A tryptophan stood out on the surface of the target, a contact-dependent growth inhibition immunity protein from Cupriavidus. It lay beside a leucine and close to a pair of aspartates, in the site addressed by a helical minibinder of 79 residues. All structures and binding outcomes described here were computed, not measured.

The target sequence was: MDETRYTELSHFLGIYFGQDYDLWGQNAEELIRAYICESDATMWKSMLLEIEAFRKNHVADLDAAFQREFDCAIDLTVWGFTIESFLEEVQRHLKEAI

The starting binder was: SLEELFREAYEFLSYIREKYGERYIEKQLEKAVETRSLKGMLAVLMYVLGRKDLSEEDYEIADFYIKKFRRVAREAQAQ

The two are predicted to dock like this:
């Protein structure tokens, strides 16, 4: 896969939802807010575009594509999310920060 | 010392910014310095390590500082 297409989303998941996630928080809301606190509007807008493109490109295979493309160390279903609802929650936070 | 570690990492990240034209990390680095955030510095270093286009030497230096900052950040959280 072309990692440059989803660069910001890949870094977001790999850092804040990576193996060291608990340095930044204990749940999805805290991790998303930590990312927003440590970044800026240019990064938020880029991530929004990437999430929108990813969801559009994978309407039929979202879960499989997510697992294939990204290194998310957290089992999001344990935190009460589907991949779709998780991406929607990230989008909501980013749109509110802009 | 912690101040020296922070300064060394800042100098390395400034070098990375100049060498690779990384405007993307400029604001995150400035925020981490202004707030003296260990976690902020760690996130910038991990961003740098995640790139696919660094020289071998630059990867090794990034990894060195990531390991140091991870340990210090963990110790600070344990208190």
């Amino acid at each position: 896969m072309d990692e440059t297409r989803y660069t910001e989303l890949s870094h977001f998941l790999g850092i804040y939802f990576g193996q060291d996630y608990d340095l930044w928080g204990q749940n999805a809301e805290e991790l998303i807010r930590a990312y927003i606190c440590e970044s800026d509007a240019t990064m938020w807008k880029s991530m929004l575009l990437e999430i929108e493109a990813f969801r559009k490109n994978h309407v039929a295979d979202l879960d499989a594509a997510f697992q294939r493309e990204f290194d998310c160390a957290i089992d999001l279903t344990v935190w009460g999310f589907t991949i779709e609802s998780f991406l929607e929650e990230v989008q909501r936070h980013l749109k509110e920060a802009i | 010392s912690l101040e020296e570690l922070f300064r060394e990492a800042y100098e390395f990240l400034s070098y990375i910014r100049e060498k690779y034209g990384e405007r993307y990390i400029e604001k995150q680095l400035e925020k981490a310095v202004e707030t003296r955030s260990l976690k902020g510095m760690l996130a910038v270093l991990m961003y740098v390590l995640g790139r696919k286009d660094l020289s071998e030497e630059d990867y090794e230096i990034a990894d060195f500082y990531i390991k140091k900052f991870r340990r210090v950040a963990r110790e600070a959280q344990a208190q």

From its third helix, the binder laid K39 and L42 against that tryptophan, W24, while M46 and Y47 covered target I15 and H11. Its fourth helix paired R70 with target D20, and R74 with both D20 and D22. Its second helix ran along target residues 37 to 43. Each design was compared with its parent, the best binder up to that point.

The first design swapped E to R at position 60, and was predicted to bind about as strongly as the parent. Neither side chain on this part of the fourth helix kept contact with the target, so the reversed charge presumably went unfelt. The swap was dropped.

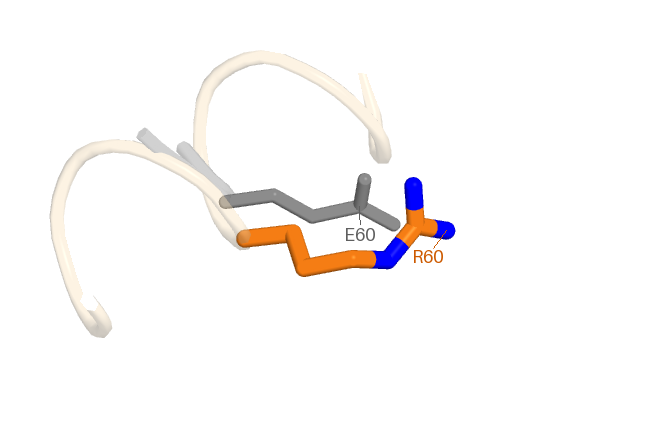
E to R at position 60, with the old side chain gray and the new one orange; target residues, blue in close-ups, were too distant to draw. These views use one predicted model apiece and draw its polar contacts as dashes; a bond that most other predictions lack is treated as absent in the text.

Once I to F at position 25, T to E at 35, K to R at 39 and K to L at 52 were made together, the predicted interaction was strengthened. Like the lysine, R39 lay on target W24, but it added a salt bridge to E38 and a hydrogen bond to the L23 backbone. Binder F25 only grazed target M43, and neither E35 nor L52 held a contact. No single swap could be credited, and all four passed into the new parent.

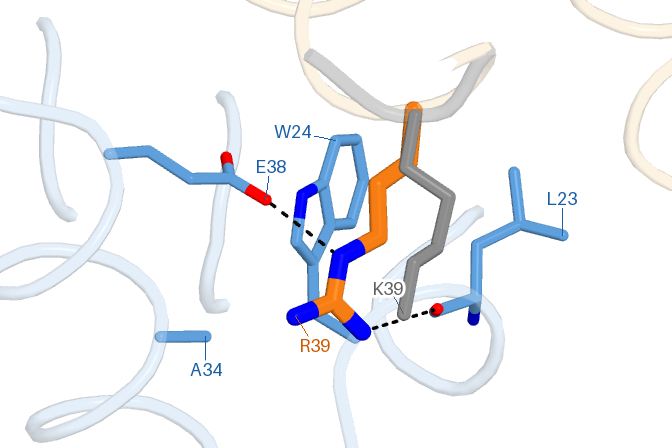
K to R at position 39, with target L23, W24, A34 and E38.

For Y to R at position 47, the result was a gain in predicted binding. The tyrosine had rested on target H11. The arginine kept that contact, hydrogen bonded to the histidine, reached target M43 and formed a salt bridge with E8. A long chain with a positive tip evidently suited a spot offering both packing surface and a carboxylate. This design became the parent.

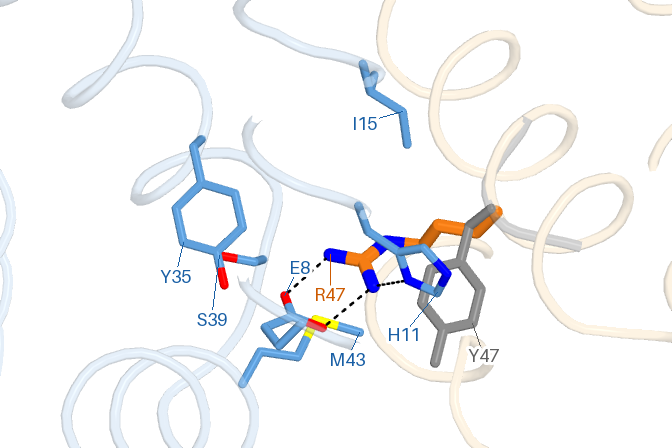
Y to R at position 47, with target E8, H11, I15 and M43.

Swapping R to Y at position 70 left a binder predicted to be weaker. The tyrosine hydrogen bonded to target D20 and touched L23, but the salt bridge to D20 was gone, and binder R39 and A73 lost their contacts with L23. A neutral hydroxyl seemed a poor substitute for a charge beside this aspartate.

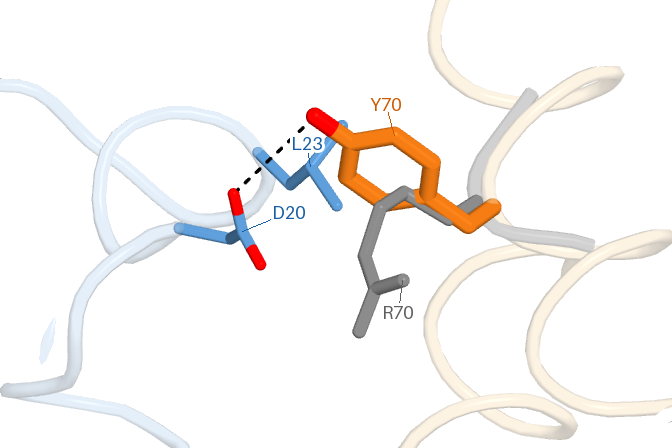
R to Y at position 70, with target D20 and L23.

A design combining S to D at position 37, A to L at 43, R to Y at 70 and R to L at 74 was expected to bind far less strongly. It could not be placed reliably on the target, so its contacts were unknown. Both arginines facing target D20 had been removed, a plausible cause, although the other swaps may have contributed.

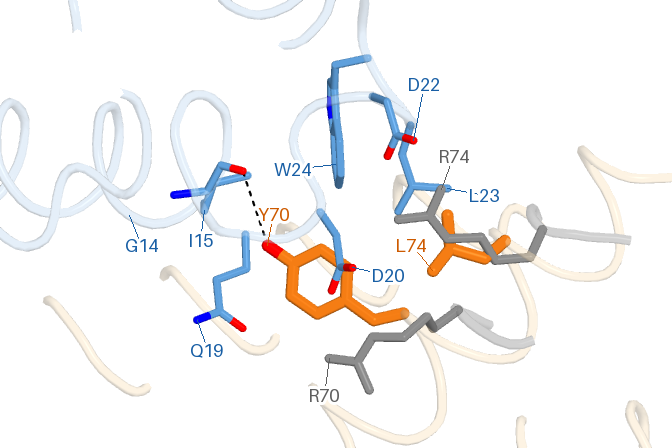
R to Y at position 70 and R to L at 74, with target D20, D22 and L23.

With K to R at position 27, K to E at 31, A to D at 73 and R to D at 74, the modelled interaction was severely undermined. No dependable arrangement of the complex emerged. In the parent, A73 and R74 had leaned on target L23, and aspartates there would probably be repelled by nearby D20 and D22.

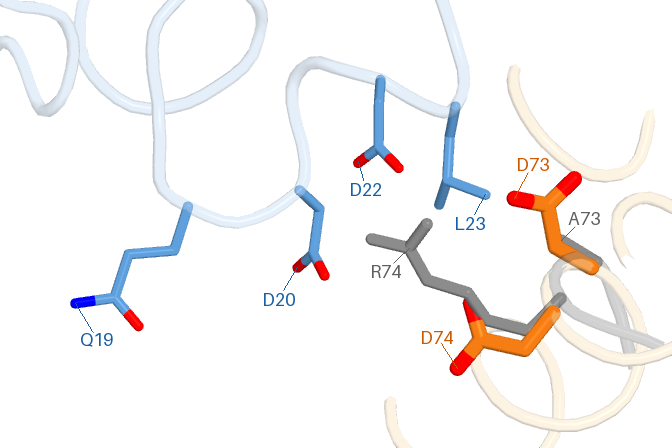
R to D at position 74 and A to D at 73, overlaid on the parent's pose, with target D20, D22 and L23.

For S to D at position 37, R to F at 39, R to Y at 51 and Q to L at 77, the computed result was a loss. F39 covered target L23 and W24 but gave up the salt bridge to E38, which now had binder D37 close by. Y51 hydrogen bonded to the target backbone at S10 and H11, and L77 touched target L23. Repulsion at E38 may have outweighed these additions.

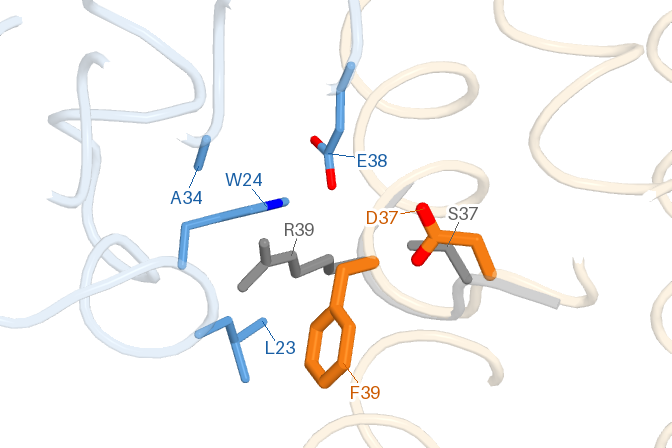
R to F at position 39 and S to D at 37, with target L23, W24 and E38.

Swapping R back to K at position 39 left a binder predicted to be equally good, and the parent was retained. The lysine stayed on target W24 without the arginine's links to E38 and the L23 backbone, while binder Q77 settled against L23. Those links therefore appeared dispensable here, a reason not to assign the earlier gain to R39 alone.

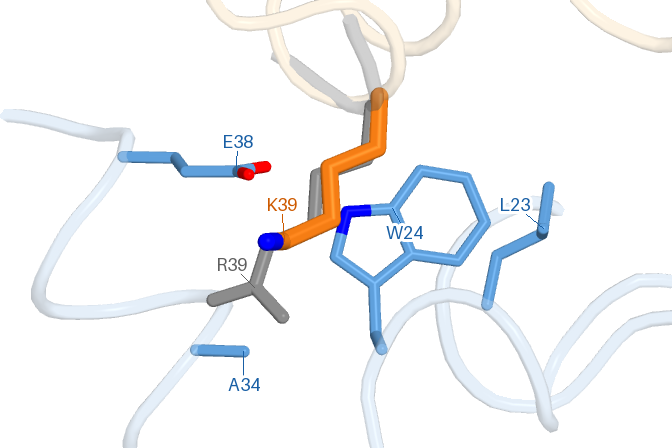
R to K at position 39, with target L23, W24 and E38.

The design with K to P at position 27 was expected to bind about as strongly as the parent. Proline can disturb a helix, yet it lay against target D40 as the lysine had, suggesting that this contact needed no charge. Binder R47 lost its hydrogen bond to target H11 at no evident cost. The swap was not kept.

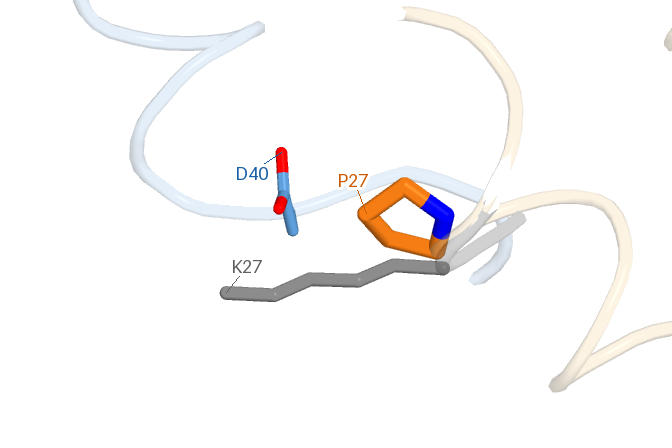
K to P at position 27, with target D40.

Once Q to N at position 28, R to I at 39, L to I at 42 and R to D at 47 were made, predicted binding was greatly weakened. Both isoleucines still met target W24, and N28 hydrogen bonded to the backbone of target E38. D47 kept a hydrogen bond to target H11 but lost the arginine's packing and its bridge to E8. That charge reversal was a likely contributor, even though binder R51 took over the pairing with E8.

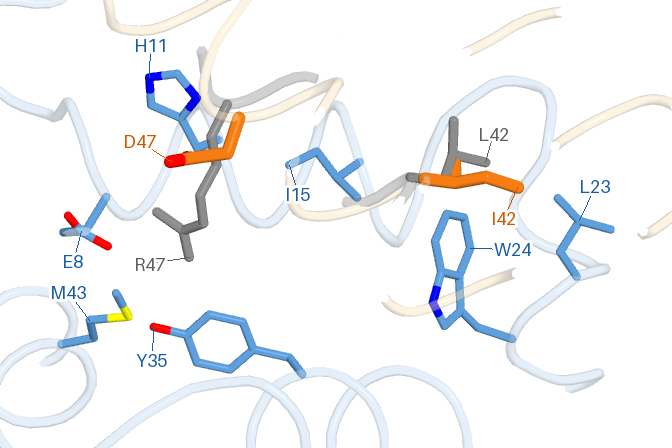
R to D at position 47 and L to I at 42, with target E8, H11, W24 and M43.

For Y to F at position 24, G to L at 50, A to I at 73 and R to Q at 74, the result was a loss in predicted binding. F24 lacked the hydroxyl that had bonded to target E8, and it also left M43. I73 and Q74 both touched target L23, but the salt bridges to D20 and D22 disappeared, as did that from binder R39 to target E38. New packing of L50 against target H11 and I15 apparently did not compensate.

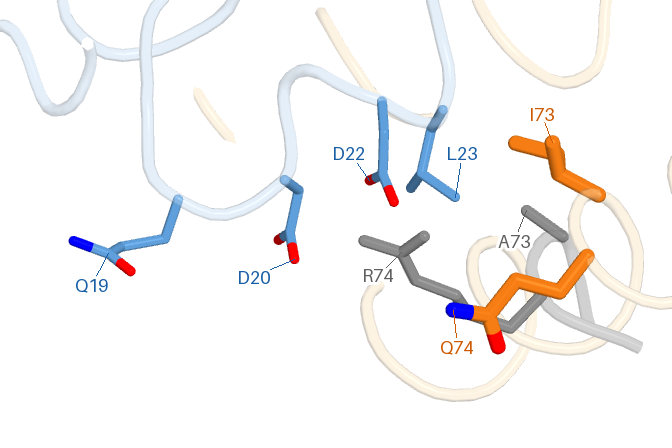
R to Q at position 74 and A to I at 73, with target D20, D22 and L23.

Swapping Q to V at position 28 gave a binder expected to match the parent, which stayed in place. The glutamine had only brushed the target, whereas valine sat against its S39 and M43. Binder Y24, K27 and R39 each lost a contact, perhaps cancelling the benefit.

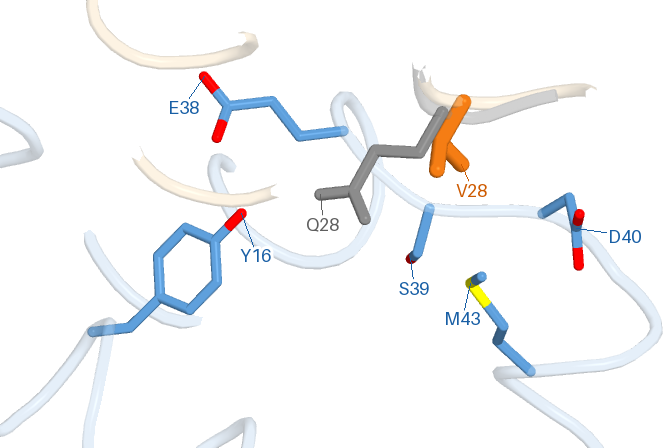
Q to V at position 28, with target Y16, E38, S39 and M43.

A design carrying R to E at position 39, R to M at 47, R to E at 51 and R to K at 74 was predicted to bind much less strongly. Its position on the target was too uncertain for contacts to be read. The parent's arginines had engaged target E38, E8, H11, D20 and D22, and a more negative binding face presumably matched this acidic surface badly.

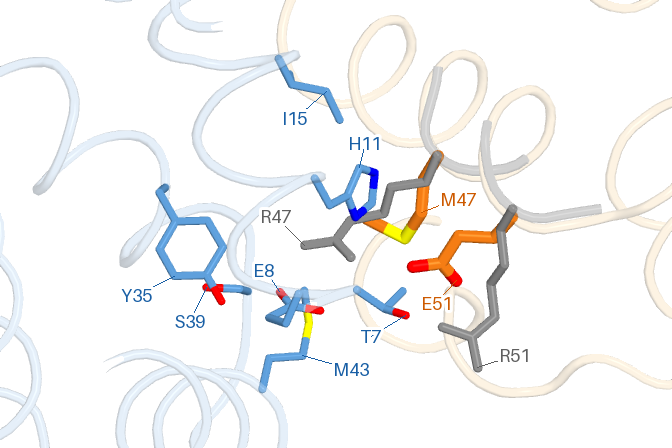
R to M at position 47 and R to E at 51, with target E8, H11 and M43.

After Q to L at position 28, R to M at 39, A to W at 73 and R to L at 74, the computed interaction was sharply weakened. The model offered no trustworthy complex. Nonpolar side chains could not have replaced the salt bridges to target E38, D20 and D22, and a tryptophan may have been too large for the alanine's place against target L23.

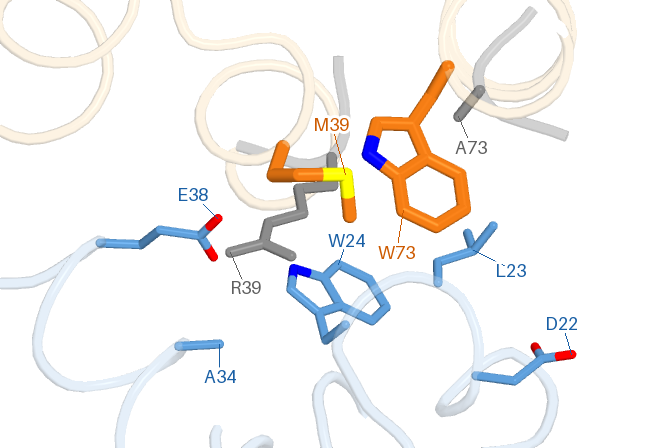
R to M at position 39 and A to W at 73, with target L23, W24 and E38.

For K to R at position 27, A to V at 43, R to Q at 47 and R to I at 74, the prediction was a large loss. R27 stayed on target D40, and V43 fitted more closely against target I15, Y16 and W24. However, Q47 and I74 scarcely reached the target. Losing the packing and salt bridges of both arginines probably dominated, despite a new bridge from binder R51 to target E8.

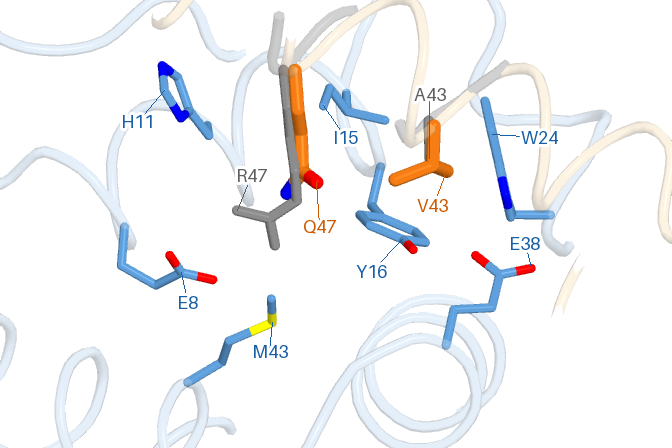
R to Q at position 47 and A to V at 43, with target E8, H11, I15, Y16 and W24.

Swapping Y to T at position 24, F to E at 25, R to W at 39 and R to L at 74 left a binder predicted to be far weaker. No binding geometry could be assigned with confidence. The swaps removed partners of target E8, E38, D20 and D22 at once, so their effects could not be separated.

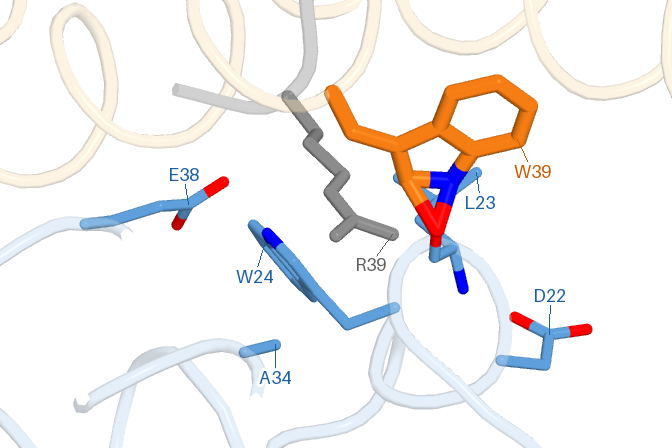
R to W at position 39, with target L23, W24 and E38.

The design with K to Y at position 31, R to I at 39, M to Y at 46 and R to N at 51 was predicted to bind less strongly. Y46 gained a hydrogen bond to target D20, and N51 one to target H11. Against this, Y31 lost the bond to the target's C37 backbone, I39 could not pair with target E38, and binder R47 withdrew from H11. These mixed changes pointed to no single cause.

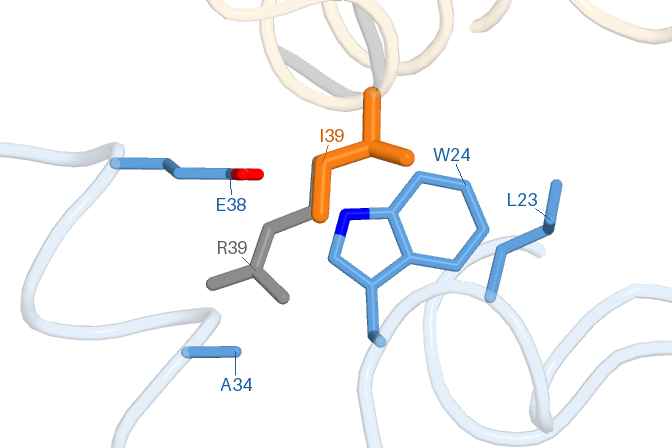
R to I at position 39, with target L23, W24 and E38.

The best design thus carried I to F at position 25, T to E at 35, K to R at 39, Y to R at 47 and K to L at 52, and was predicted to bind far better than the starting binder.

Its sequence was: SLEELFREAYEFLSYIREKYGERYFEKQLEKAVEERSLRGMLAVLMRVLGRLDLSEEDYEIADFYIKKFRRVAREAQAQ

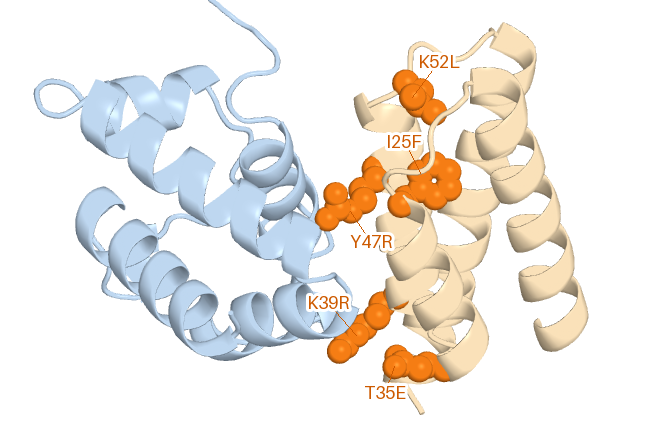
The final complex, with the target pale blue, the binder pale orange and side chains that differed from the start as orange spheres.

The predictions favored a binder that met this target's carboxylates with long, positive side chains. The clearest cases were arginine at position 47, facing target E8 and H11, and arginine at 70, facing D20. Arginine at 74, spanning target D20 and D22, also appeared important: every design without it fared worse, though it was never swapped alone. Binder L42, M46 and A73 supplied nonpolar contact with target W24, I15 and L23 respectively, while Y24, K31 and R51 added further contacts. Position 39 accepted arginine or lysine over target W24, and positions 27, 28 and 60 each tolerated the swap tested alone. The predictions disfavored designs that placed acidic residues near the target's own, or that traded the salt bridges at 47, 70 and 74 for neutral hydrogen bonds or nonpolar bulk.